Tuning a minibinder against a Sphingomonas nucleotidyltransferase

The starting design is a 64-residue minibinder that rests its second and third helices against a nucleotidyltransferase family protein from Sphingomonas. Every structure and every effect on binding described here is computed, not measured.

The target: MAMDLDIATALIAVAEAMRPARDPWWIIGSAAAVLLGGATSVADIDVLTSRRDAEALVLRLGLTVAAPDRHPQFRSRLFARWQRADRDVEIMGELMLADGPAWQSMTPRTRQARPVATSTVYVPGRAEMIAILTRFGRDKDRERAHILECTGAPG

The starting design: SLEEFRRFIEEQVREMRRYLAELGEEEERENYLAALGRFSKMVRELQEAGKEEKAQIVIEVFLA

Predicted starting complex, target first:
Amino acid sequence: MAMDLDIATALIAVAEAMRPARDPWWIIGSAAAVLLGGATSVADIDVLTSRRDAEALVLRLGLTVAAPDRHPQFRSRLFARWQRADRDVEIMGELMLADGPAWQSMTPRTRQARPVATSTVYVPGRAEMIAILTRFGRDKDRERAHILECTGAPG
Amino acid sequence: SLEEFRRFIEEQVREMRRYLAELGEEEERENYLAALGRFSKMVRELQEAGKEEKAQIVIEVFLA
């Protein structure tokens, strides 16, 4: 599947920036849906990392730490935005999901490599990405989950 | 000198950590994120000024 040049360029930059990572990391959200074969638009590149890797990335790139949107279902311990001409990148250091009155860290249990030119990025497995989008629960997340359900066989 | 700069940054980080240790969990996290933002801004400004060695010192000391 052909990918828009600006999305590919941003993903390559993410892969390069994440080379020093000490923990697994993932592309999630709409870019992950596209990497998994979904036909959907990509606004920002969403990157899920551990908190320590996000801290190191913020410092290495001199990023502004942003207050995350207050969402009833999810938040990050550290959120930063990496503004880029091709696509903005959102960095979520330790994503958390609502669990009743409490918050629970969410780390994907699956990880699939996806080549982008000579670089590699990672996404959760298709079934897990669908489940994550369903847990996010926004209209656009449900739409993306549906697209992934309809576009391919498991695997 | 770079050694003087490193000691200055070390003192700043040490002071920040002492202050944070006196706070409750929620307030500590808010202040930590603000401090991270200030140090990352310092790194960016040093890099824009071509002072990469100082920028690296800030990164190393903060993450230590």

Along the binder's second helix, R29 sits near target R77, Y32 hydrogen-bonds to target E55, and L36 nestles among target V58, L59, V65 and L78. Binder S40, R44 and Q47 hydrogen-bond to the target's backbone where a helix runs into a loop. From the third helix, I59, F62 and L63 gather around target L59.

Does Q to N at position 47 enhance binding? Prediction: yes, enhanced.

Glutamine hydrogen-bonds to the backbone of target R60, while asparagine, one carbon shorter, makes no steady contact. The contacts do not explain the gain. This candidate becomes the best design so far.

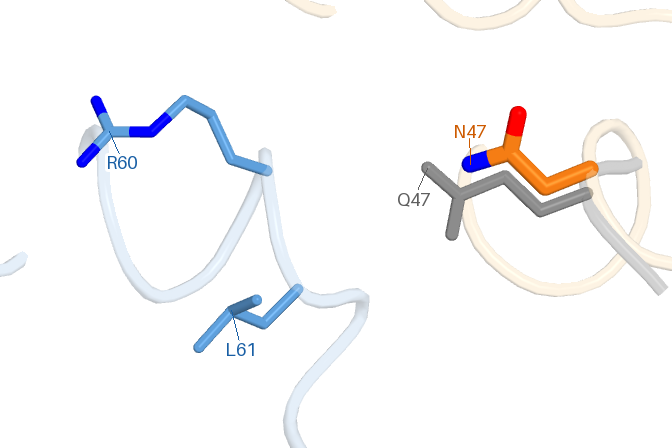
Q to N at position 47 near target R60 and L61, with the old side chain gray, the new one orange and target residues blue. Each close-up shows one of several predicted models, with close polar atoms joined by dashes; the text goes by what most predictions agree on, which may be fewer bonds.

What comes of I to G at position 59 with E to D at position 60? Prediction: improvement.

Glycine gives up the isoleucine's packing against target L59 and R60, and neither acid at position 60 has a steady partner. Binder V43 gains contact with target G62, so the helices may settle a little differently. Neither mutation can take sole credit, and both carry forward.

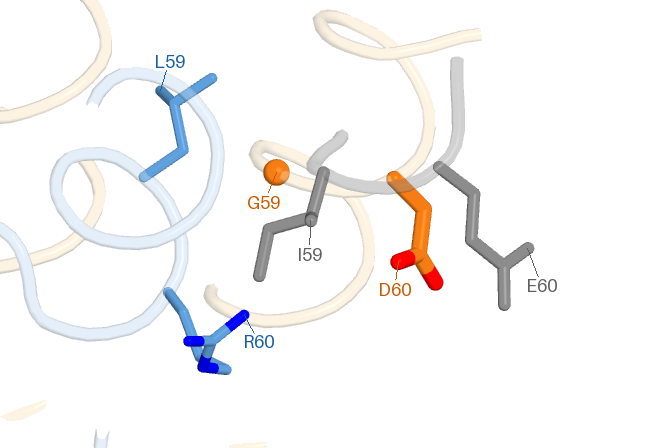
I to G at position 59 and E to D at position 60, with target L59 and R60.

How does N to R at position 47 change binding? Prediction: it erodes binding.

Arginine restores the hydrogen bond to the backbone of target R60. Binder L33 gains packing against target L78, while binder S40 loses it against target G62. Both longer residues at position 47 trail asparagine, so reaching that backbone may cost more than it returns. N47 stays.

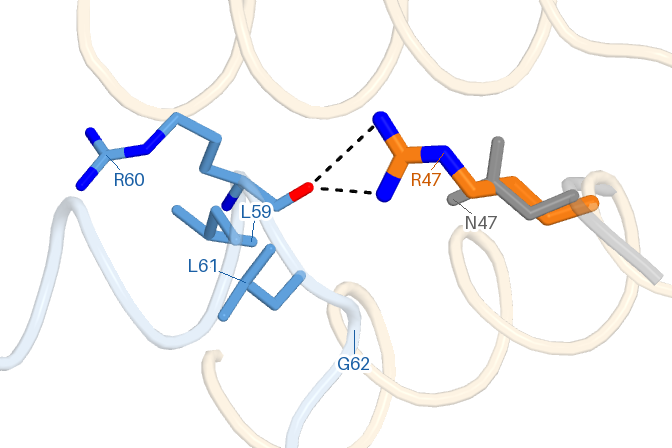
N to R at position 47, beside target L59 through G62.

Is binding enhanced by F to H at position 39, S to A at position 40 and G to I at position 59? Prediction: no, essentially unaltered.

Either ring at position 39 only grazes target L59. Alanine trades serine's backbone hydrogen bonds for wider packing across target V58, L59 and G62, and isoleucine again reaches target L59 and R60. Binder V43 and R44 lose packing against target G62, so gains and losses may cancel. The candidate is set aside.

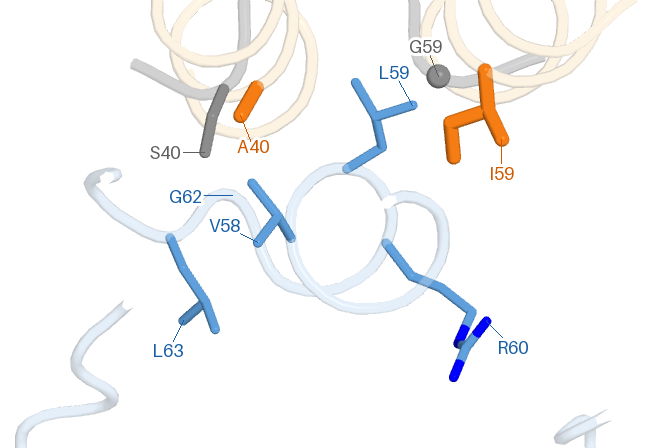
S to A at position 40 and G to I at position 59, with target V58, L59, R60 and G62.

What is the consequence of L to I at position 33, R to A at position 44 and F to Y at position 62? Prediction: steep decline.

The binder shifts on the target. Alanine cannot keep arginine's hydrogen bond to target G62, and binder S40 loses its bond to target V58. Tyrosine leaves target L59 and only brushes target P20 and R60, while position 33 keeps its faint contacts. Losing several anchors together is a plausible cause.

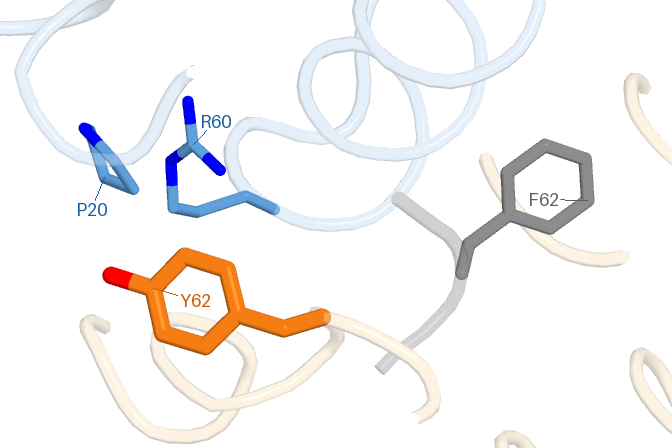
F to Y at position 62 near target P20 and R60, with the old binder laid onto the new pose.

What do L to I at position 33, F to I at position 62 and L to M at position 63 do to binding? Prediction: they weaken it.

Positions 62 and 63 keep their partners, and binder I33 now leans on target L78, but binder L36 loses target V65. All three replacements are hydrophobic, which suggests that shape matters here as well as greasiness.

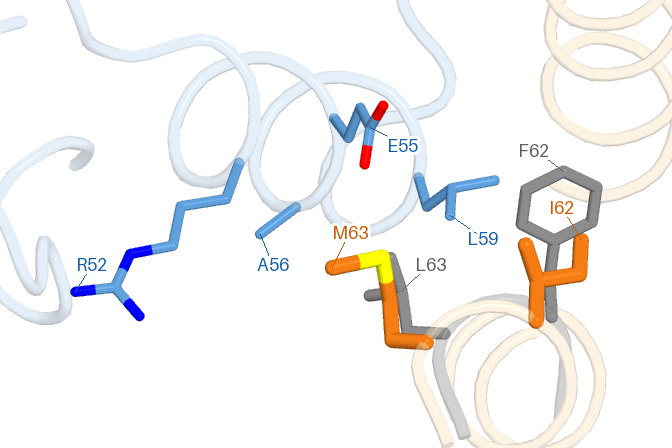
L to M at position 63 and F to I at position 62, with target E55, A56 and L59.

Do R to Y at position 29, F to D at position 39 and L to V at position 63 enhance binding? Prediction: no, greatly diminished.

The binder cannot be placed reliably, so its new contacts are unknown. Aspartate may bring a charge too near the nonpolar target L59, and valine may be too short to cover target E55, A56 and L59 as leucine does.

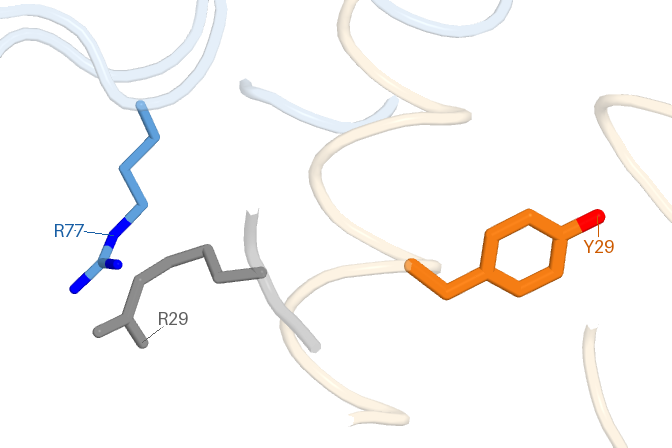
R to Y at position 29 near target R77, with the candidate laid onto the earlier pose.

Which word describes the effect of Y to R at position 32, F to Y at position 39 and G to I at position 59? Prediction: decline.

Binder Y32 both hydrogen-bonds to target E55 and lies against it. Arginine forms a salt bridge there instead, but also approaches the positive target R51, which may offset the attraction. Position 39 stays marginal, and isoleucine regains its packing as binder V43 loses target G62.

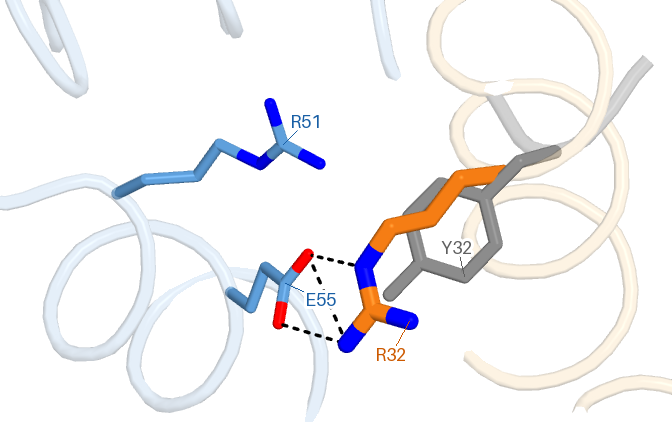
Y to R at position 32, with target R51 and E55.

How does binding respond to L to I at position 36, R to P at position 44 and F to V at position 62? Prediction: it erodes sharply.

No dependable arrangement emerges. Proline tends to disrupt helices and cannot supply arginine's hydrogen bond to target G62. Isoleucine and valine branch close to the backbone and may fit poorly around target L59. Any of the three could contribute.

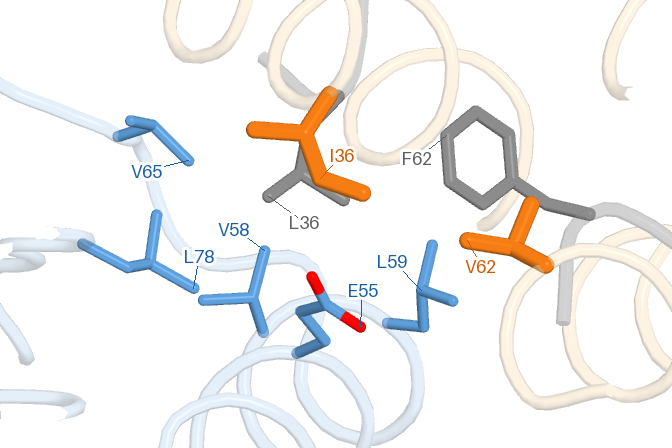
L to I at position 36 and F to V at position 62, with target V58, L59, V65 and L78.

Is binding stronger with S to F at position 40, R to T at position 44 and L to Q at position 63? Prediction: no, much weaker.

Again the binder's placement is uncertain. Phenylalanine may crowd the target loop that serine fits against, threonine may fall short of target G62, and glutamine puts a polar group where leucine covers target A56 and L59.

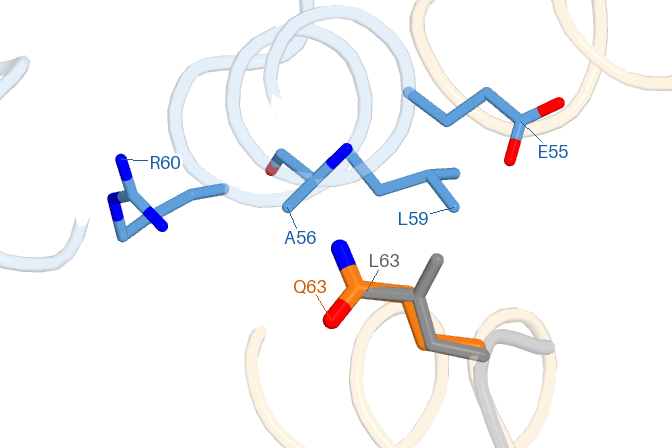
L to Q at position 63 near target E55, A56 and L59, with the candidate laid onto the earlier pose.

What follows from L to K at position 33 with F to L at position 62? Prediction: a large decline.

Lysine loses a light touch on target L78 and brings a positive charge toward target R77, a possible liability. Leucine still meets target L59, though with less surface to offer than phenylalanine. Binder S40 now rests against target V58 without its hydrogen bond there.

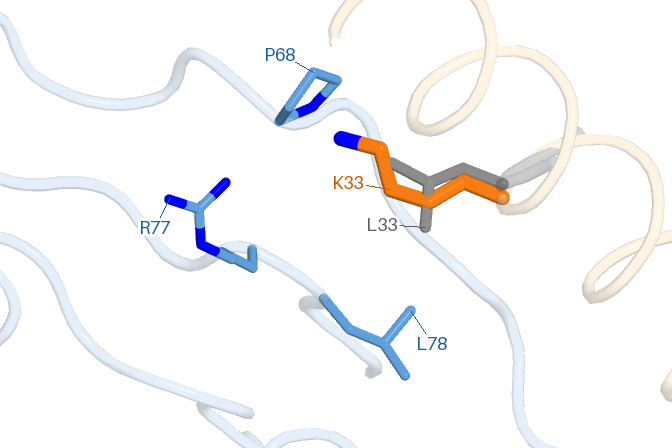
L to K at position 33, with target P68, R77 and L78.

How do A to K at position 21 and G to S at position 37 affect binding? Prediction: they erode it.

Position 21, on the first helix, has no steady target contact either way. On the second helix, serine presses against target V65, which glycine only skims. Crowding is possible, but the contacts give no clear explanation.

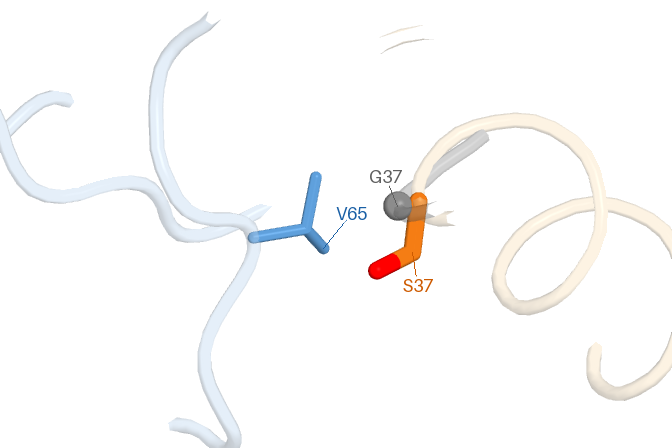
G to S at position 37, beside target V65.

Do S to N at position 40 and G to W at position 59 enhance binding? Prediction: no, greatly diminished.

There is no trustworthy pose to inspect. Both mutations add bulk, one by target G62 and the other by target L59, and may hold the helices away from the surface. The best design so far is still the one with N47, G59 and D60.

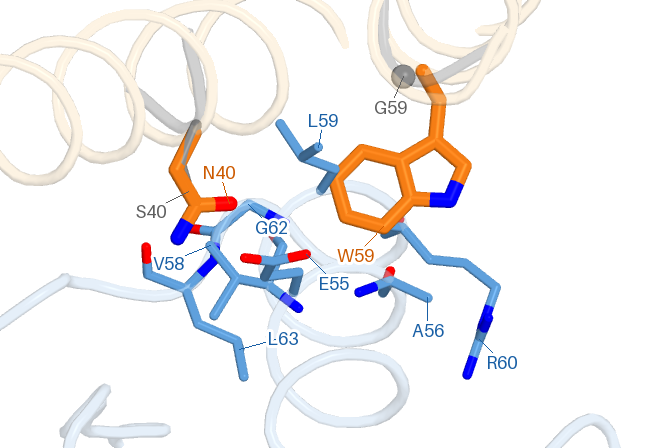
S to N at position 40 and G to W at position 59, laid onto the earlier pose near target V58, L59 and G62.

What results from R to D at position 29, F to H at position 39 and S to A at position 40? Prediction: improvement.

An arginine close to the like-charged target R77 gives way to an aspartate that forms a salt bridge with target R51. Histidine stays at the fringe of target L59, and alanine fits against target V58 and G62 without serine's hydrogen bonds. Better charge matching is a plausible reason, though the mutations arrive together. All three carry forward.

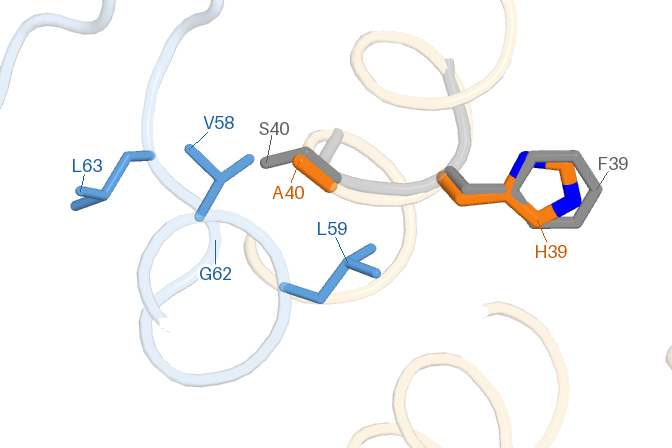
S to A at position 40 and F to H at position 39, with target V58, L59, G62 and L63.

What does G to I at position 59 do on its own? Prediction: it leaves binding about as is.

Isoleucine recovers contact with target L59 and R60, and binder A40 reaches target L59, but binder V43 loses target G62. Glycine stays. This candidate differs from the earlier one carrying H39, A40 and I59 only at position 29, yet it matches a better design, which points to D29 as the useful change.

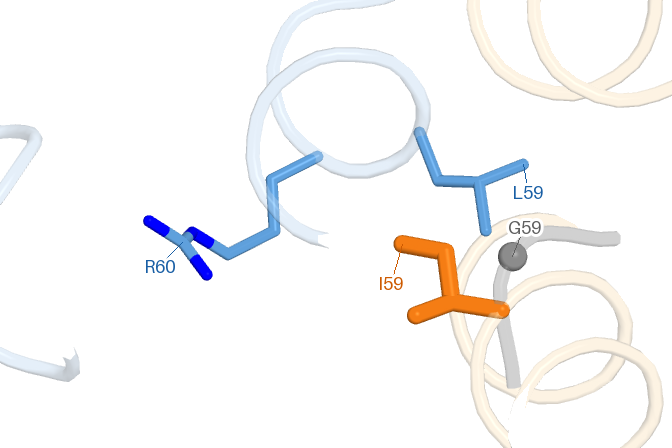
G to I at position 59, with target L59 and R60.

Does K to L at position 51 enhance binding? Prediction: no, essentially unaltered.

This position lies in a binder loop, where neither side chain has a steady contact with the target. The lysine stays.

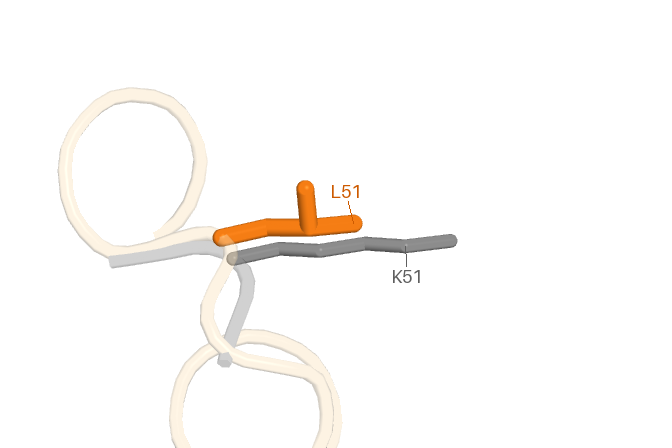
K to L at position 51, with no target residue close enough to draw.

The best design overall carries D29, H39, A40, N47, G59 and D60. It is predicted to bind far better than the start, with a confidently modelled interface.

Its sequence: SLEEFRRFIEEQVREMRRYLAELGEEEEDENYLAALGRHAKMVRELNEAGKEEKAQIVGDVFLA

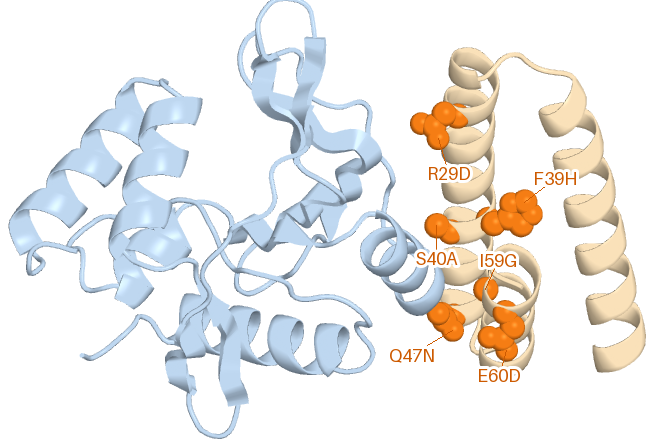
The final complex, with the target pale blue, the binder pale orange and side chains that differ from the start as orange spheres.

The predictions favor a hydrophobic center around target L59, built from leucines at binder positions 36 and 63 and phenylalanine at 62, with leucine at 33 covering target L78. Around it, they favor tyrosine at 32 for target E55, arginine at 44 for the backbone of target G62, and aspartate at 29 for target R51. Binder position 40 does best small, 47 prefers asparagine to the longer residues tried, and 59 accepts glycine or isoleucine.

Most of the warnings come from combined mutations, so they are tentative. The predictions argue against positive charge near target R51 and R77, bulk against the loop at target G62, proline in the binder's second helix, and polar or reshaped side chains in the hydrophobic center.